Designing a minibinder against spermidine N(1)-acetyltransferase from Bacillaceae

Target sequence: MNIRLLAKEDADVYFELRLRALKDHPESFILSYEEEYEKEIADIRNYFPSSQSEFVVGAFMESQLVGIVGFQQQKPLKVQHKGDIWGMYVAPEARGKGLGKKLLKAAVEQAFSKTNVLQIYLAVAAKNEGAKALYKSLGFTSYAYEKRALQVDGEFIDEEHMVLSIKSL

Starting binder sequence: MSAREILERFIREAESAPTYNAGQAAAYRVLRRNGARAASVKEEGDAYYLRFKRSGEVVRMSEEEHDVFVDYYLRPR

All structures and binding outcomes here are computed predictions, not measurements.

The binder's strand residue Val41 rests on the target's Tyr47 and hydrogen-bonds through its backbone to the target's Asp43. Does Val41→Ile improve binding, or is it a liability?

Prediction: It improves binding, and this mutant becomes the parent sequence. Ile41 keeps both interactions and also presses against Asp43. Its extra carbon probably fills a little more space while preserving the branched shape that suits a strand.

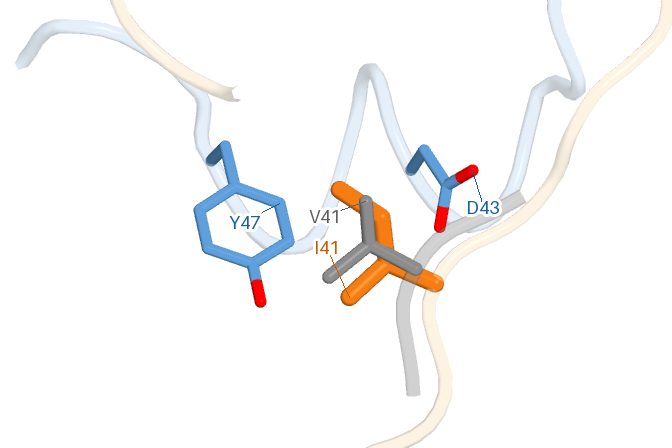
Val41→Ile beside the target's Asp43 and Tyr47, with the old side chain gray, the new one orange and target residues blue. Dashes in these pictures mark polar contacts in a single prediction; only those that persist from model to model count as bonds in the text.

The binder's helical Leu74 lies against the target's Asp43 and Tyr47, while its Arg33 makes no steady contact. Might Arg33→Glu with Leu74→Tyr make this a weaker binder?

Prediction: Not weaker; stronger, in fact, and both mutations join the parent sequence. Tyr74 additionally reaches the target's Lys39 and Ile44 and hydrogen-bonds to Asp43. That wider footprint may explain the gain, although Glu33, still without steady contact, could contribute indirectly.

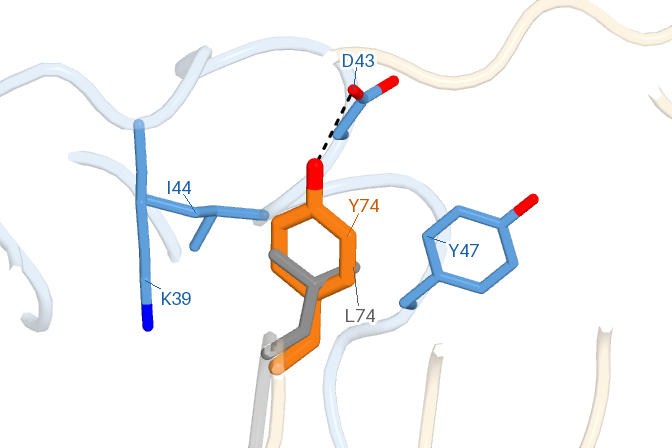
Leu74→Tyr with the target's Lys39, Asp43, Ile44 and Tyr47.

In a binder loop, Lys53 forms a salt bridge with the target's Glu40. The binder's terminal Arg77 bridges to the target's Asp84, leans on Trp86 and makes backbone hydrogen bonds to Arg18 and Ile30. Relative to the parent sequence, is the Lys53→Met, Arg77→Glu mutant tighter or looser?

Prediction: Far looser, so it is discarded. No reliable bound structure emerges. Both mutations remove a positive partner of an acidic target residue, and Glu77 may also repel Asp84.

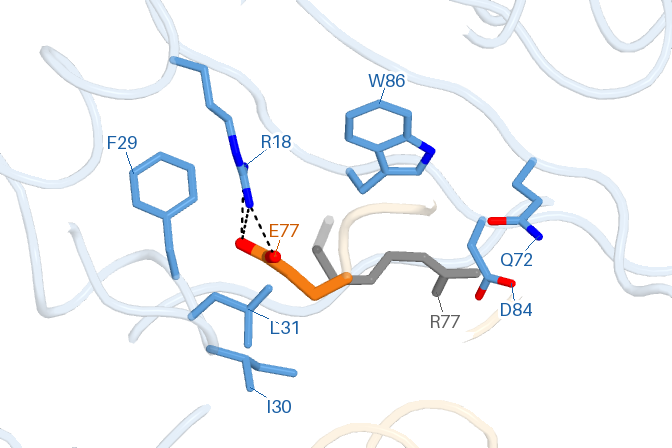
Arg77→Glu with the target's Arg18, Phe29, Ile30, Leu31, Gln72, Asp84 and Trp86.

The binder's loop residue Arg37 touches the target's Glu35, Ile41 sits on Tyr47, and Arg77 pairs with Asp84. Do Arg37→Ser, Ile41→Val and Arg77→Ser help or hinder?

Prediction: They hinder binding and are dropped. Ser37 loses steady contact, and Ser77 keeps only the backbone bond to the target's Arg18. Serine is probably too short to replace either arginine, though Val41 also undoes an earlier gain.

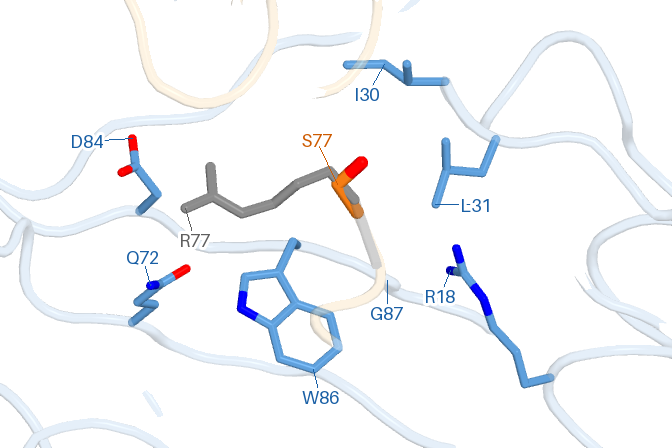
Arg77→Ser with the target's Arg18, Ile30, Leu31, Gln72, Asp84, Trp86 and Gly87.

The binder's tail residue Arg75 forms a salt bridge with the target's Glu54, touches Pro49 and hydrogen-bonds to the backbone of Tyr47. Would Arg75→Tyr weaken binding when combined with Ile41→Leu, facing the target's Tyr47, and Lys53→Arg, facing its Glu40?

Prediction: Yes, greatly, and the parent sequence stands. Leu41 and Arg53 preserve their predecessors' contacts. Tyr75 lies against Pro49 and Glu54 but loses both polar bonds, making it the likeliest of the three causes.

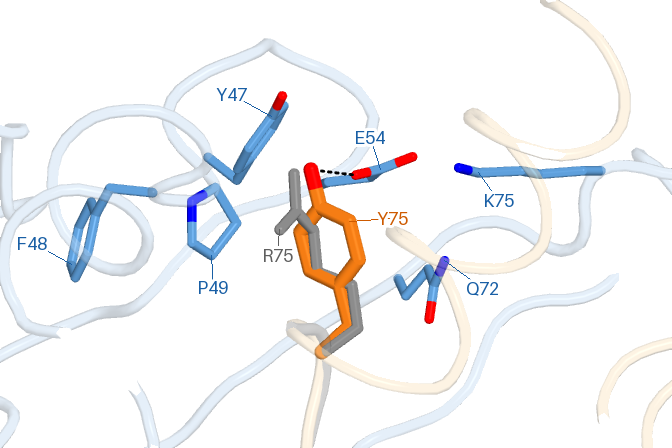
Arg75→Tyr with the target's Tyr47, Phe48, Pro49, Glu54, Gln72 and Lys75.

On the binder's second helix, Tyr28 covers the target's Leu31 and Glu35 and hydrogen-bonds to Lys39. Is a mutant with Tyr28→Met and Arg75→Phe, the latter at the bridge to the target's Glu54, tighter or looser?

Prediction: Looser, and neither mutation is kept. Met28 touches only Leu31, while Phe75 settles against the target's Tyr47 and Pro49. Nonpolar contact apparently cannot make up for the polar bonds lost at these positions.

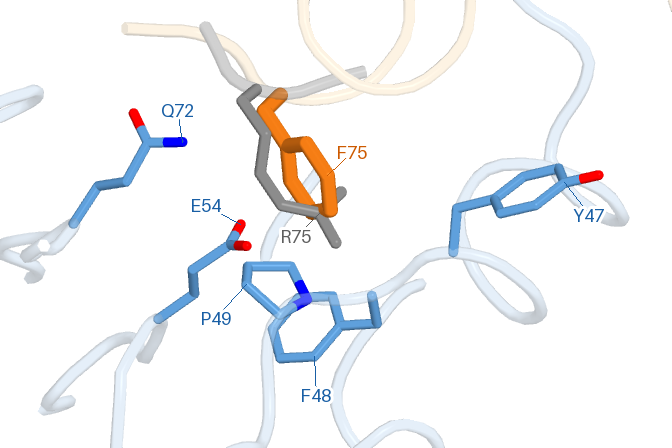
Arg75→Phe with the target's Tyr47, Phe48, Pro49, Glu54 and Gln72.

The binder's loop residue Ala38 sits against the target's Glu38, Tyr28 bonds to Lys39, and Ile41 meets Tyr47. Are Tyr28→Leu, Ala38→Phe and Ile41→Val together an improvement or a liability?

Prediction: A severe liability, so the mutant is set aside. With no trustworthy complex, the reasons are guesses: leucine cannot supply tyrosine's hydrogen bond, and phenylalanine may be too bulky where alanine fitted.

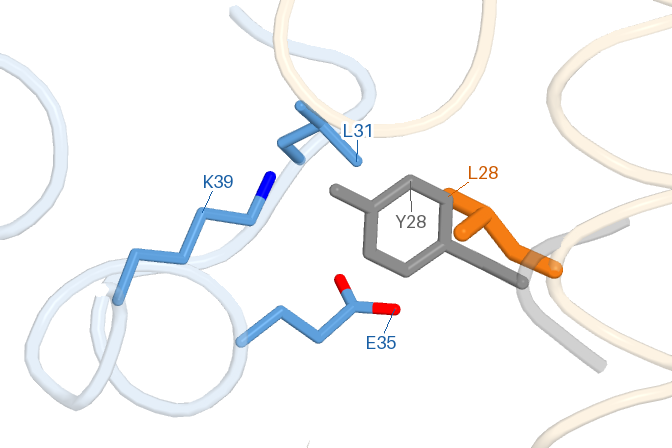
Tyr28→Leu with the target's Leu31, Glu35 and Lys39.

The binder's Tyr28 and Tyr74 hydrogen-bond to the target's Lys39 and Asp43, respectively, and Ile41 lies on its Tyr47. Might Tyr28→Lys, Ile41→Val and Tyr74→Phe weaken binding?

Prediction: Yes, drastically, and none is retained. The binder finds no dependable placement. Both tyrosine hydroxyls are gone, and Lys28 could repel Lys39, but the effects cannot be separated.

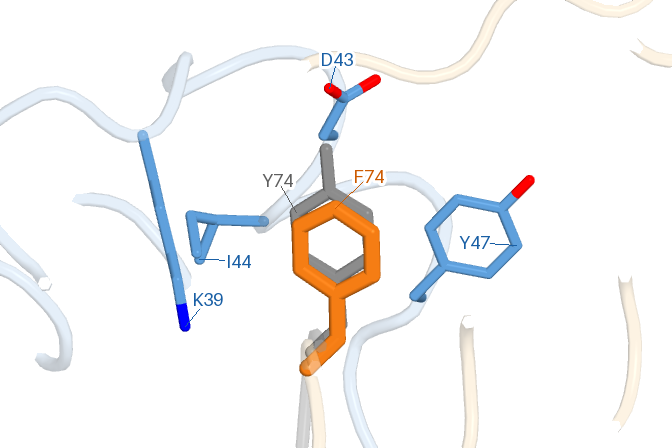
Tyr74→Phe with the target's Lys39, Asp43, Ile44 and Tyr47.

The binder's Ile41 offers a nonpolar side chain to the target's Tyr47 and a backbone bond to Asp43. Does Ile41→Glu alone give a tighter or a looser binder?

Prediction: Much looser, so isoleucine stays. Glu41 keeps both contacts and even adds a hydrogen bond to Tyr47, so the contacts do not explain the loss. Partly burying a negative charge near Asp43 probably costs more than the new bond repays.

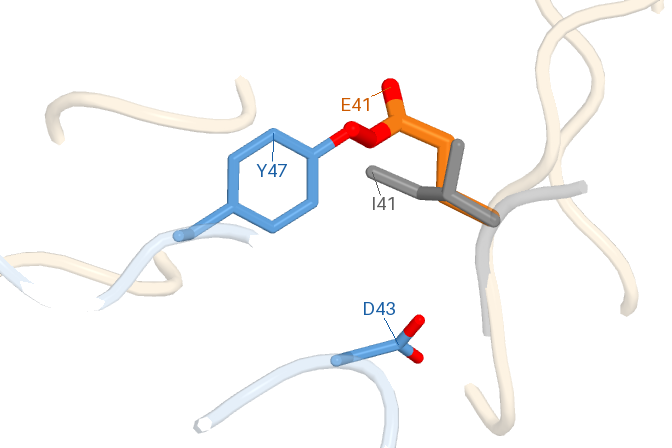
Ile41→Glu with the target's Asp43 and Tyr47.

In the binder's strands, Glu43 has no steady contact and Tyr48 only grazes the target's Tyr47. The binder's Tyr74 spans the target's Lys39, Asp43, Ile44 and Tyr47. Do Glu43→Lys, Tyr48→Leu and Tyr74→Ile improve binding or impair it?

Prediction: They improve it, and all three enter the parent sequence. Lys43 just brushes Tyr47, Leu48 has no steady contact, and Ile74 touches only Asp43 and Tyr47. These sparser contacts do not explain the gain. The added positive charge may suit this acidic surface, or the tail may fit better, as the binder's Pro76 now meets the target's Leu31 and Arg77 its Gln72.

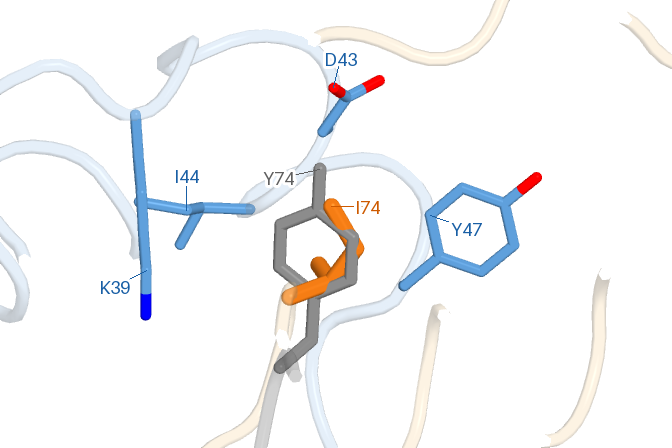
Tyr74→Ile with the target's Lys39, Asp43, Ile44 and Tyr47.

The binder's Arg75 still pairs with the target's Glu54 and touches Tyr47 and Pro49, but also lies near the target's positive Lys75. Would Arg75→Trp alone make a weaker binder?

Prediction: Yes, a weaker one, and arginine remains. Trp75 keeps the hydrogen bond to Tyr47's backbone and nestles among the target's Tyr14, Ile44, Tyr47, Phe48, Pro49 and Trp86. The lost salt bridge seems to outweigh all that packing, consistent with the Tyr75 and Phe75 mutants.

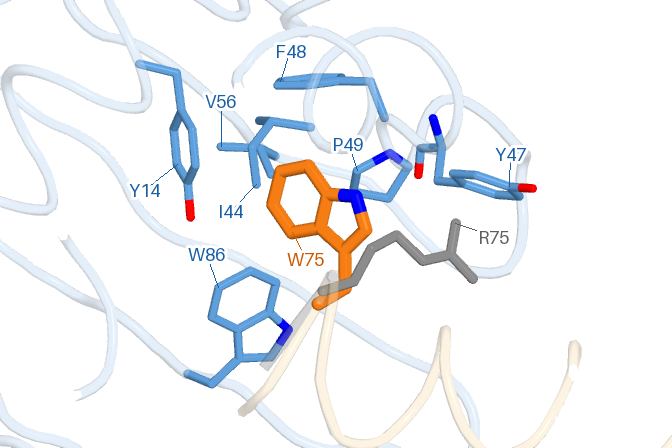
Arg75→Trp with the target's Tyr14, Ile44, Tyr47, Phe48, Pro49, Val56 and Trp86.

The binder's helical Gln24 touches the target's Leu31. On the binder's first strand, Ser40 meets the target's Glu40 and Lys42 makes no steady contact. Is the Gln24→Leu, Ser40→Thr, Lys42→Phe mutant tighter or looser?

Prediction: Tighter, and it becomes the parent sequence. Leu24 gives Leu31 a nonpolar partner, and Thr40 adds a hydrogen bond to the target's Asp43. Either could help, as could Phe42, which has no steady contact but might stabilize the strand.

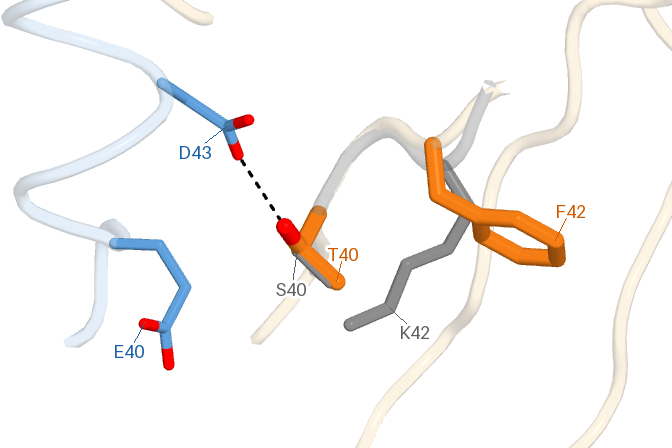
Ser40→Thr and Lys42→Phe with the target's Glu40 and Asp43.

The binder's Leu24 and Tyr28 share the target's Leu31, and Tyr28 also touches and bonds to Lys39. Glu15, on the binder's first helix, has no steady contact. Do Glu15→Arg, Leu24→Gln and Tyr28→Phe help or hurt?

Prediction: They hurt binding and are left behind. Arg15 has no steady contact either, and Gln24 still meets Leu31. Phe28 holds the target's Leu31 and Glu35 but loses Lys39, suggesting that the hydroxyl matters, though losing leucine's nonpolar surface may also count.

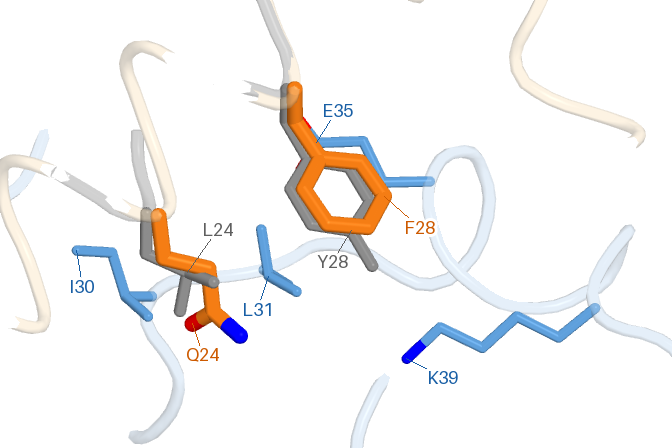
Tyr28→Phe and Leu24→Gln with the target's Ile30, Leu31, Glu35 and Lys39.

Val70, on the binder's third helix, rests against the target's Tyr47. Might Val70→Leu weaken binding?

Prediction: Not weaker, just about equivalent, so valine stays. Leu70 meets the same ring, suggesting that either nonpolar side chain serves here.

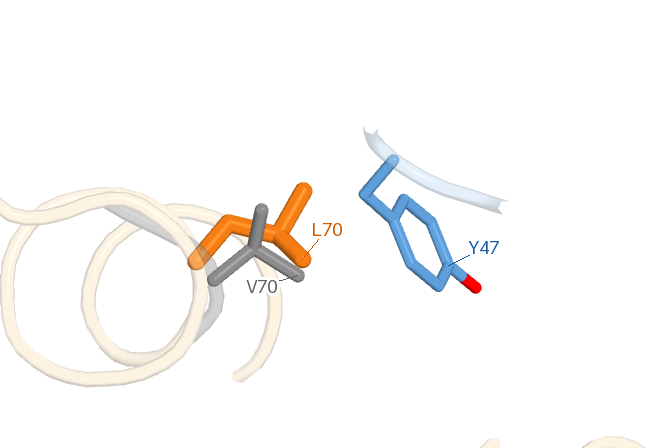
Val70→Leu with the target's Tyr47.

The binder's Leu24 and Pro76 both touch the target's Leu31, while Arg75 bridges to its Glu54. With Leu24→Gln, Arg75→Gly and Pro76→Trp, is binding tighter or looser?

Prediction: Far looser, and the parent sequence is unchanged. Gln24 stays on Leu31, Gly75 only skims the target's Arg18, and Trp76 lodges among its Tyr14, Tyr47, Phe48, Pro49 and Trp86. The Glu54 bridge disappears, as does the binder's Tyr28 bond to the target's Lys39. Aromatic packing again seems a poor trade, and replacing proline and adding glycine may loosen the tail.

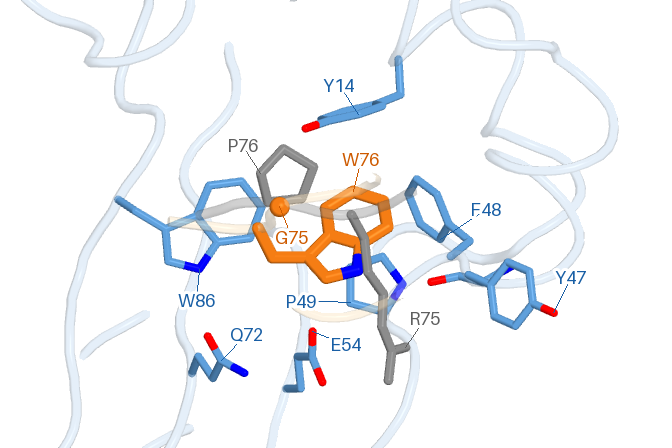
Pro76→Trp and Arg75→Gly with the target's Tyr14, Tyr47, Phe48, Pro49, Glu54, Gln72 and Trp86.

The best design overall is predicted to bind far better than the start. It carries Gln24→Leu, Arg33→Glu, Ser40→Thr, Val41→Ile, Lys42→Phe, Glu43→Lys, Tyr48→Leu and Leu74→Ile.

Final binder sequence: MSAREILERFIREAESAPTYNAGLAAAYRVLRENGARAATIFKEGDALYLRFKRSGEVVRMSEEEHDVFVDYYIRPR

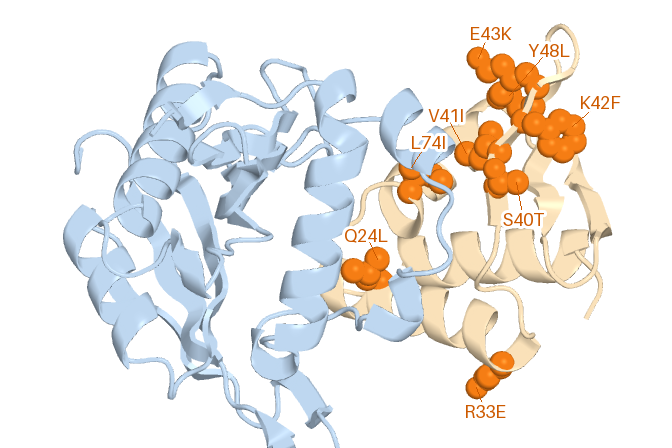
The final complex, with the target pale blue, the binder pale orange and side chains that differ from the start as orange spheres.

The predictions favor nonpolar side chains around the target's Tyr47: isoleucine at binder position 41, valine or leucine at 70, and isoleucine at 74, with the binder's His66 supplying a hydrogen bond. Over the target's Leu31, they favor the binder's Leu24 and Tyr28, whose hydroxyl reaches the target's Lys39. The binder's Thr40 suits the target's Asp43.

They also favor positive partners for the target's acidic residues: the binder's Lys53 for Glu40, Arg54 for Glu38, Arg75 for Glu54 and Arg77 for Asp84. The clearest things to avoid are glutamate at binder position 41 and trading Arg75 for aromatic bulk. Replacing the binder's Tyr28 or Arg77 also looks costly, though those mutations always came with others.